Engineer: The target is a DNA-binding helix-turn-helix protein from unclassified Erysipelotrichaceae: MRQRTKHPATELTGMKLRELREKAGMTLRELANRSMIDFTYIKKIELGVSDPSIITLDILLQAMDLNLQDFFDSEYEYNFLQIEGNSEKNDI

The starting binder is a nanobody, numbered sequentially along its chain: QVQLVESGGGLVQPRGSLRLSCAASGFIESIKFTSWYRQAPGKEREMVSTISGRRGITNYSDSVKGRFTISRDNAKNTVYLHMNSLKPEDTAVYYCNAWTFSGSPWGQGTQVTVSS

A model of the two together, with the target as the first chain:
């Protein structure tokens, strides 16, 4: 059911998370150790393959001394509903 | 904006010690990570150490773990790199970097030379 690996929100979130981890000077192993989240799961999130819960995202960010407000307070926009909005689909 | 000024580089004997300083000015509250990078002749710039802005979470490259320590003095707005057990392969220009969501300024660099 959750095989939407190409949804823009999931891909953007994964790309931003990887960028932040690298700027924090952390390997995937180090983020996994500090967050107590599985290494393979973090890698899938960064690749846009897995859609993290808000709780999982917050745990990863806190391990890097960041929070959800930091993550979403950026110039990148999560405005995909305007792009994906198809009134014909919604009417059906 | 954030400005960074490095100091403390110099010539040192093997197994010696140095302390590098990175003084920050401007909108320093925006800094999420302060990092030291280094670039040896003919090599790519590489991360050495990072300290986070709020809680001071530190990270080190494998090549410097156990020898280098990053620390911060909030009263002076200064991040230090304490380098011990220096080796000739630590010879490089050391750069300070501050990462913010609006930009990622660099200092001018400070030369560290470990005699062979």
């Amino acid at each position: 059911m959750r095989q939407r690996t190409k949804h823009p929100a999931t891909e953007l979130t994964g790309m931003k998370l990887r960028e932040l981890r690298e700027k924090a000077g952390m390997t995937l192993r180090e983020l996994a150790n500090r967050s107590m989240i599985d290494f393979t799961y973090i890698k899938k999130i960064e690749l846009g393959v897995s859609d993290p819960s808000i709780i999982t995202l917050d745990i990863l960010l806190q391990a890097m001394d960041l929070n959800l407000q930091d993550f979403f307070d950026s110039e990148y926009e999560y405005n995909f509903l305007q792009i994906e909005g198809n009134s014909e689909k919604n009417d059906i | 904006q954030v400005q960074l000024v490095e100091s403390g580089g110099g010539l040192v004997q093997p197994r010696g010690s140095l302390r590098l300083s990175c003084a920050a000015s401007g909108f320093i509250e925006s800094i999420k990570f302060t990092s030291w990078y280094r670039q040896a002749p003919g090599k790519e710039r590489e991360m050495v150490s990072t300290i986070s802005g709020r809680r001071g979470i530190t990270n080190y490259s494998d090549s410097v773990k156990g020898r280098f320590t990053i620390s911060r003095d909030n009263a002076k707005n200064t991040v230090y790199l304490h380098m011990n057990s220096l080796k000739p392969e630590d010879t490089a220009v050391y750069y300070c970097n501050a990462w913010t969501f609006s930009g990622s300024p660099w200092g001018q660099g400070t030369q560290v030379t470990v005699s062979s």

Where does it sit?

Analyst: The structures and binding changes here are all computed, not measured. The binder's Phe33, Trp99 and Phe101 cover a largely nonpolar patch formed by target Leu20, Lys23, Ala24, Met64 and Leu66. CDR2 meets the target loop carrying Asp65, and binder Lys32 and Arg54 pair with target Asp70.

Engineer: Call the best design so far the parent. True or false: Phe33Gly + Arg54Tyr + Asn59His would favor binding.

Analyst: False; it is predicted to disfavor binding strongly. Gly33 has no side chain to cover target Lys23, Ala24, Met64 and Leu66. Tyr54 trades the salt bridge to target Asp70 for a hydrogen bond, and His59 only grazes the target. Losing the ring is a plausible cause, though not isolated.

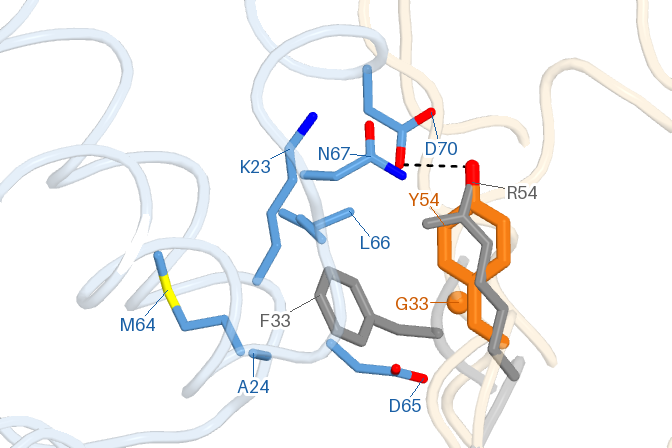
Arg54Tyr and Phe33Gly near target Ala24, Leu66 and Asp70, with old side chains gray, new ones orange and target residues blue. In every panel, a dashed line is a polar contact in that particular model; the text goes by what most predictions agree on, which may be fewer bonds.

Engineer: After Arg54His alone, does the binder attach better?

Analyst: No, about as before in the prediction, so the parent stays. His54 keeps the backbone hydrogen bond to target Asp65 but loses the Asp70 salt bridge, which therefore seems dispensable.

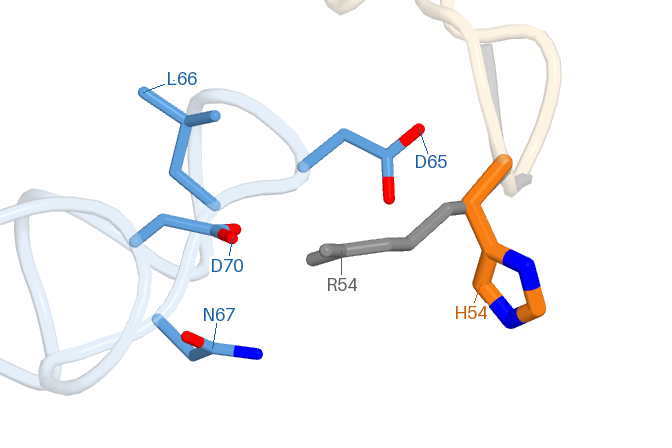
Arg54His beside target Asp65 and Asp70.

Engineer: Is Gly53His harmful or helpful?

Analyst: Harmful, the model suggests. Either residue only brushes target Asp65, but the binder's neighboring Arg54 stops packing there. Glycine may allow a CDR2 backbone shape that histidine strains.

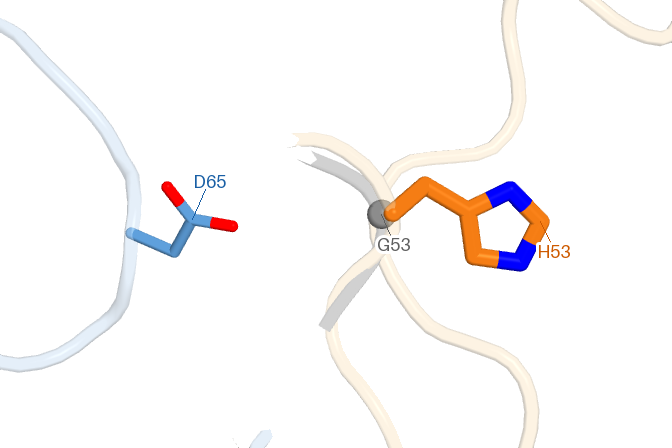
Gly53His beside target Asp65.

Engineer: Is Thr50Ser + Arg54Tyr + Arg55Tyr + Phe101Ala a predicted improvement?

Analyst: No, a large step backward. Ser50 hydrogen-bonds to the backbone of target Ala24, but the tyrosines give up salt bridges to target Asp70 and Asp65. In CDR3, Ala101 no longer reaches target Leu20, probably leaving nonpolar surface uncovered.

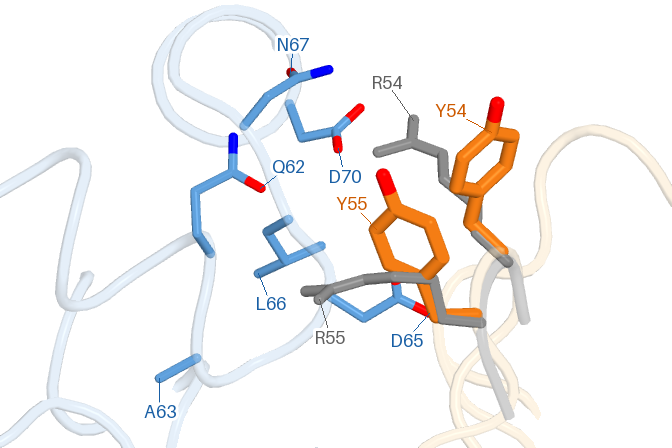
Arg55Tyr and Arg54Tyr near target Gln62, Asp65 and Asp70.

Engineer: Does Phe33Tyr + Arg54Asp + Phe101Tyr weaken binding?

Analyst: Yes, it is predicted to be much weaker. The tyrosines keep most of the packing and hydrogen-bond to the target backbone, while Asp54 puts a negative charge beside target Asp65. Repulsion, or hydroxyls in a greasy patch, could be responsible.

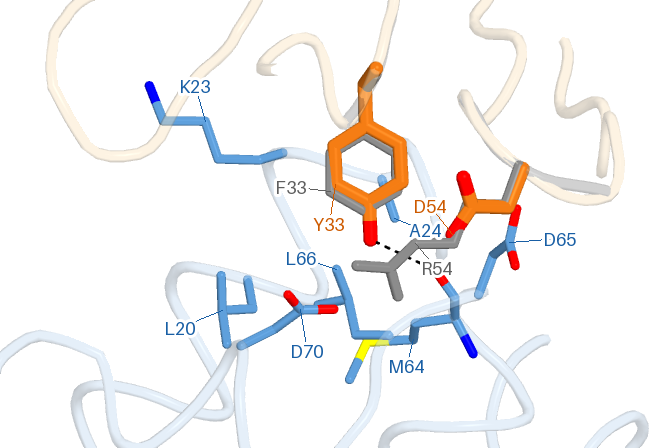
Phe33Tyr and Arg54Asp near target Met64, Asp65 and Asp70.

Engineer: True or false: Trp99Phe would favor binding.

Analyst: True, as modelled, and this candidate becomes the parent. Both CDR3 rings lie against target Leu20 and Lys23, so the contacts don't explain the gain. The smaller ring may simply fit better.

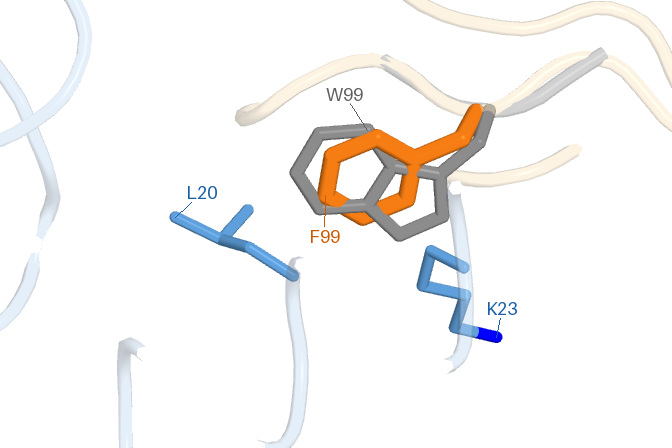
Trp99Phe against target Leu20 and Lys23.

Engineer: Does the binder attach better after Arg55Ile?

Analyst: No, predicted binding is about the same, and the mutation is dropped. Ile55 retains the packing and backbone hydrogen bond with target Asp65, losing the salt bridge and a bond to target Gln62. The charge seems unnecessary here.

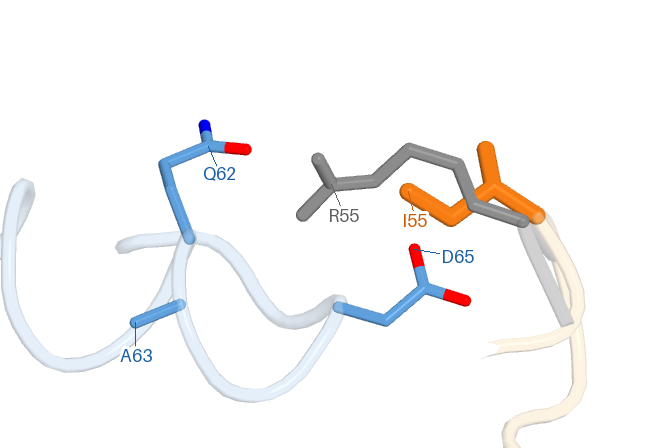
Arg55Ile near target Gln62 and Asp65.

Engineer: Is Phe33Asp + Gly53Ser + Ser102Asp harmful or helpful?

Analyst: Very harmful, by the prediction. The model finds no reliable placement for the binder, so new contacts are unknown. Asp33 would put a charge where a ring covered target Ala24 and Leu66, which is likely costly.

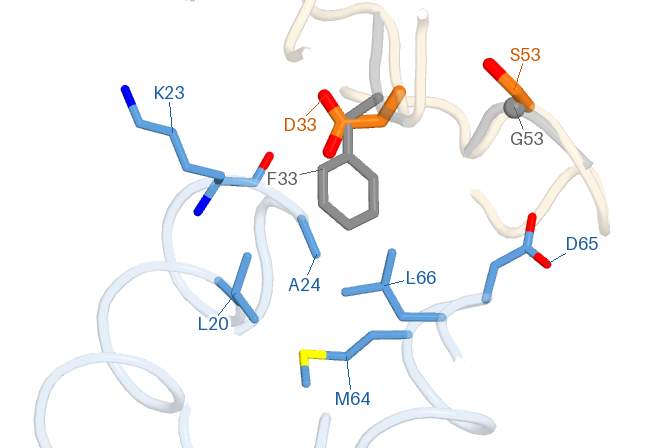
Phe33Asp and Gly53Ser, laid onto the parent's pose, near target Ala24, Asp65 and Leu66.

Engineer: Is Gly56Arg + Ile57Tyr + Ser104Asp expected to improve on the parent?

Analyst: Yes, a predicted improvement, and all three join Phe99 in the new parent. Arg56 forms a salt bridge with target Asp65, which glycine only skimmed. Tyr57 leaves that aspartate to pack on target Ala24, Met26 and Arg34, hydrogen-bonding to the Ala24 backbone. Asp104 pairs with target Lys23, where serine had no lasting contact. Each suits its surroundings, but their shares can't be separated.

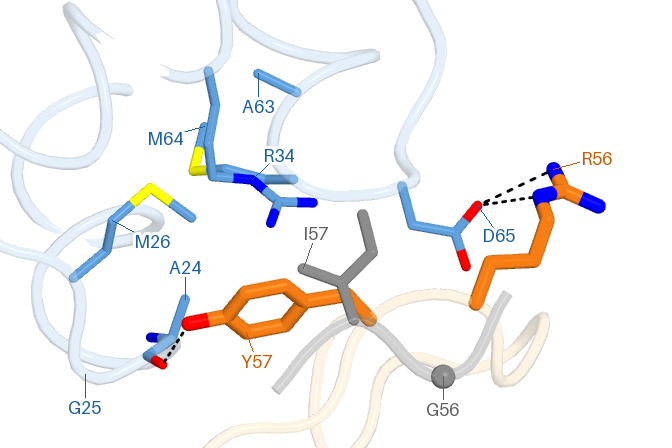
Ile57Tyr and Gly56Arg near target Ala24, Met26, Arg34 and Asp65.

Engineer: Does Phe33Glu + Arg56Tyr + Asn59His + Phe99Ile make a weaker binder?

Analyst: Yes, far weaker in the model, with no trustworthy pose. The candidate removes both rings lying on target Leu20 and Lys23, along with Arg56's charge and the Asn59 side chain near target Gly25. Any of these could matter.

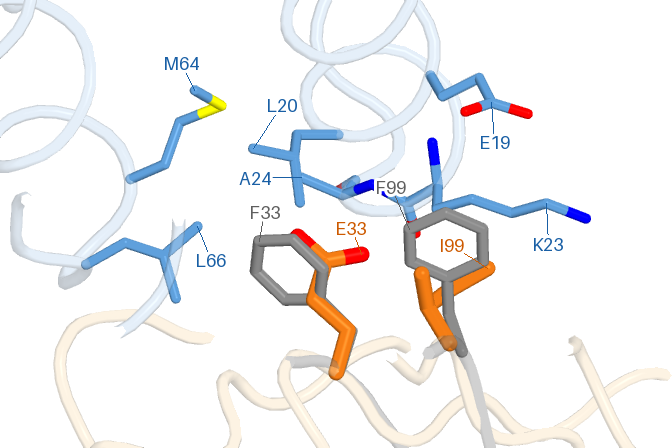
Phe33Glu and Phe99Ile, laid onto the parent's pose, near target Leu20, Lys23 and Ala24.

Engineer: True or false: Tyr57Gln + Asn59Ser + Asp104Gln would favor binding.

Analyst: False; predicted binding falls sharply. Gln57 abandons target Ala24, Met26 and Arg34 for Ala63 and Asp65. Ser59 finds target Arg34, while Gln104 reduces the salt bridge with target Lys23 to a hydrogen bond. These polar contacts apparently can't replace a ring and a charge pair.

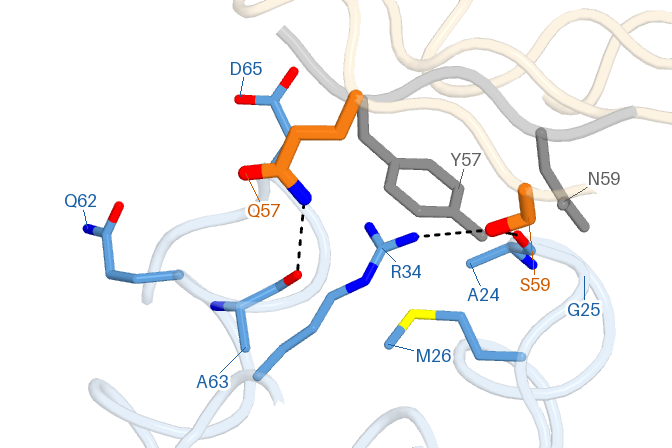
Tyr57Gln and Asn59Ser near target Ala24, Met26, Arg34 and Ala63.

Engineer: With Thr50Leu + Arg55Phe + Phe99His + Phe101Val, does it attach better?

Analyst: No, it is expected to attach much less well. Leu50 still touches target Ala24, and Phe55 makes a backbone hydrogen bond with target Asp65. However, His99 and Val101 both lose target Leu20, suggesting that this leucine needs large nonpolar partners.

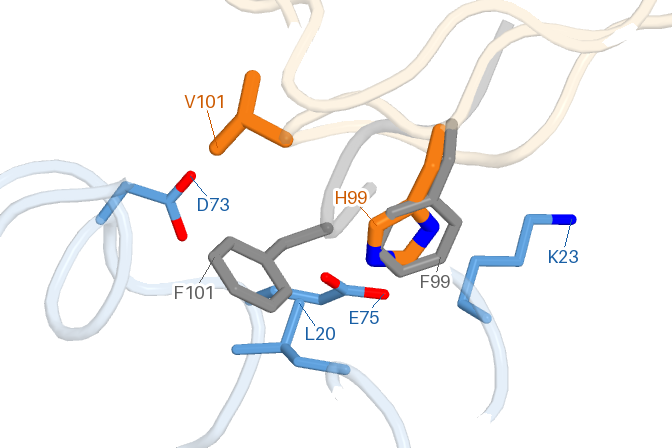
Phe101Val and Phe99His, with the parent laid onto the new pose, near target Leu20, Lys23 and Asp73.

Engineer: Is Phe33Tyr + Tyr57Phe + Phe99Tyr + Ser102Arg harmful or helpful?

Analyst: Predicted to be very harmful. Tyr33 and Tyr99 gain hydrogen bonds to target Met64 and Glu19, but Tyr33 loses target Leu66. Phe57 and Arg102 forfeit hydrogen bonds to target Ala24 and Glu75, and binder Lys32 slips off target Leu20. Hydroxyl placement may matter even when the rings remain.

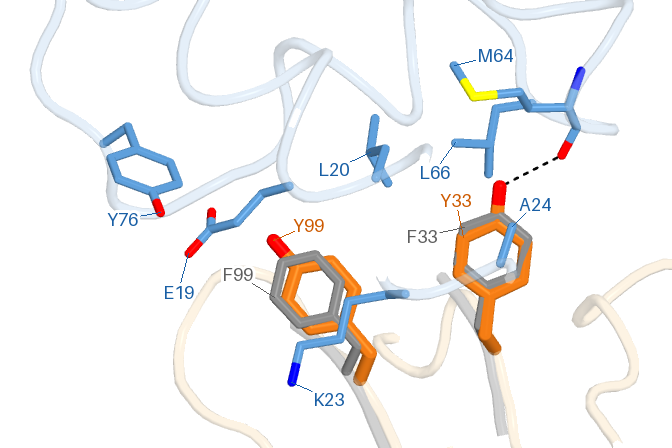
Phe33Tyr and Phe99Tyr near target Glu19, Leu20, Met64 and Leu66.

Engineer: Is Ile28Thr + Ser30Gly + Arg55Gly + Thr100Ser a predicted improvement?

Analyst: Yes, an improvement, and all four enter the parent. The contacts don't show why. Binder positions 28 and 100 stay clear of the target, 55 still only grazes it, and Gly30 gives up packing on target Glu75. Smaller residues might let the loops settle more easily.

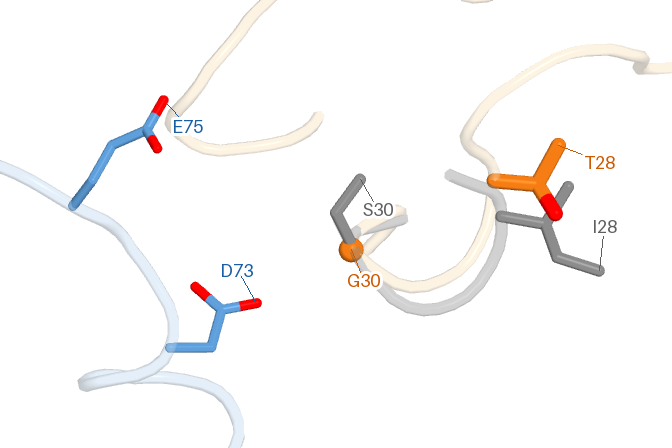
Ser30Gly and Ile28Thr with target Asp73 and Glu75.

Engineer: Does Lys32Asn + Arg56Asn + Phe101Asp weaken binding?

Analyst: Yes, greatly, in the prediction. The salt bridges to target Asp73 and Asp65 disappear, as does Phe101's packing on target Lys16, Leu20 and Phe71. The new residues land near target Leu47 and Glu11, so the binder appears to leave its site.

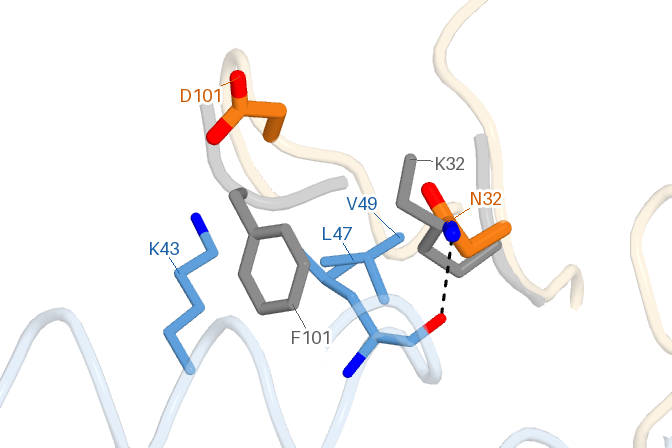
Phe101Asp and Lys32Asn, with the parent laid onto the new pose, near target Lys43, Leu47 and Val49.

Engineer: True or false: Ser52Met would favor binding.

Analyst: False; alone it strongly disfavors predicted binding. Ser52 hydrogen-bonds to target Asp65. Methionine instead reaches target Ala24, Met26 and Met64, while binder Tyr57 loses its hold on Ala24. The longer side chain probably crowds the tyrosine, besides costing the serine's bond.

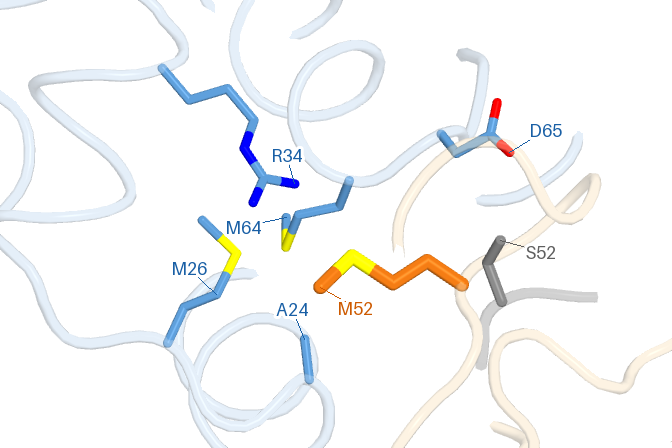
Ser52Met among target Ala24, Met26, Met64 and Asp65.

Engineer: After Gly55Asp + Tyr57Leu + Phe99Val, does it attach better?

Analyst: No, much less well, as computed. Leu57 touches only target Met64, and Val99 keeps target Lys23 but loses Glu19 and Leu20. These aliphatic side chains seem too small to replace the rings. Asp55 stays marginal, though near the like-charged target Asp65.

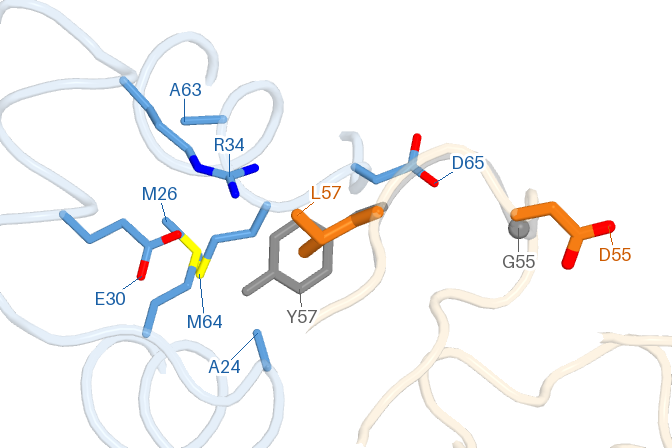
Tyr57Leu and Gly55Asp near target Met26, Met64 and Asp65.

Engineer: Is Arg54Lys + Gly55Phe + Arg56Lys + Phe99Ile harmful or helpful?

Analyst: Strongly harmful, the model indicates. The lysines preserve the charges but not the salt bridges to target Asp70 and Asp65, perhaps lacking arginine's reach and forked tip. Phe55 adds little, and Ile99 makes no stable contact, leaving another likely cause.

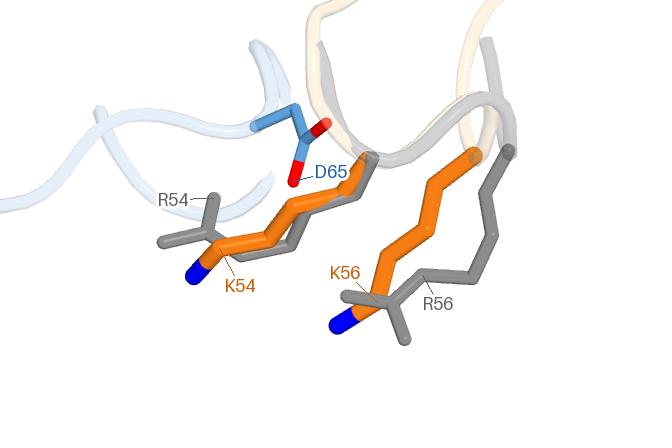
Arg54Lys and Arg56Lys, with the parent laid onto the new pose, beside target Asp65.

Engineer: Is Phe33Ala + Thr50Val + Tyr57His + Phe101Ile a predicted improvement?

Analyst: No, a large step backward, without a dependable pose. Three contacting rings shrink or vanish, and Val50 lacks the hydroxyl that presumably bonds to the backbone of target Lys23. Their individual costs remain unknown.

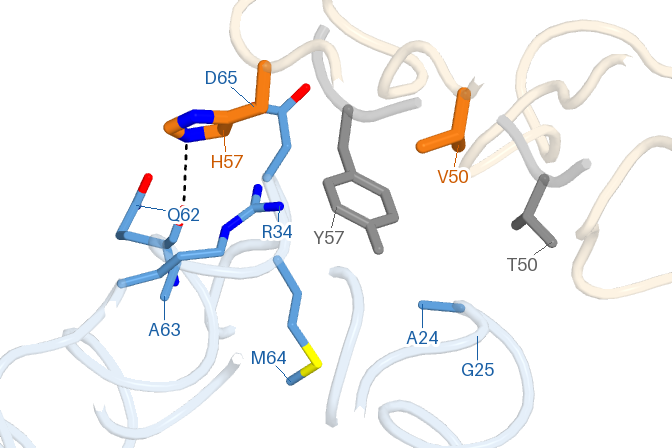
Tyr57His and Thr50Val near target Ala24, Gly25 and Arg34.

Engineer: Which design comes out best?

Analyst: The one carrying Ile28Thr + Ser30Gly + Arg55Gly + Gly56Arg + Ile57Tyr + Trp99Phe + Thr100Ser + Ser104Asp. Its modelled interface is confident, and it is predicted to bind far better than the start.

Its sequence is: QVQLVESGGGLVQPRGSLRLSCAASGFTEGIKFTSWYRQAPGKEREMVSTISGRGRYTNYSDSVKGRFTISRDNAKNTVYLHMNSLKPEDTAVYYCNAFSFSGDPWGQGTQVTVSS

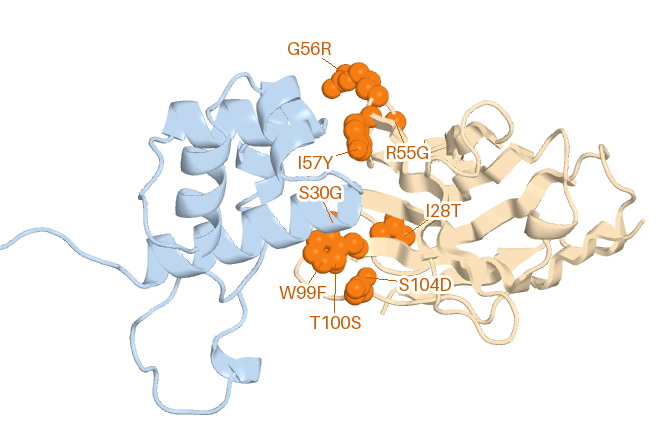
The whole final complex, with the target pale blue, the binder pale orange and side chains that differ from the start as orange spheres.

Engineer: What does this target want from a binder?

Analyst: The predictions favor phenylalanines at binder positions 33, 99 and 101 over the patch around target Leu20, with Tyr57 covering target Ala24, Met26 and Arg34. Around that core they favor complementary charges: binder Lys32 near target Asp70 and Asp73, Arg56 at target Asp65, and Asp104 at target Lys23. Binder Thr50 and Asn59 bond to the target backbone. In CDR2, position 52 suits a small hydrogen-bonding serine and 53 a glycine, while 54 and 55 tolerate losing their charge.

They disfavor bulk at binder positions 52 and 53. Shrinking the core rings below phenylalanine, making them polar, or placing acids near target Asp65 also looks unfavorable, although that evidence comes from combined mutations.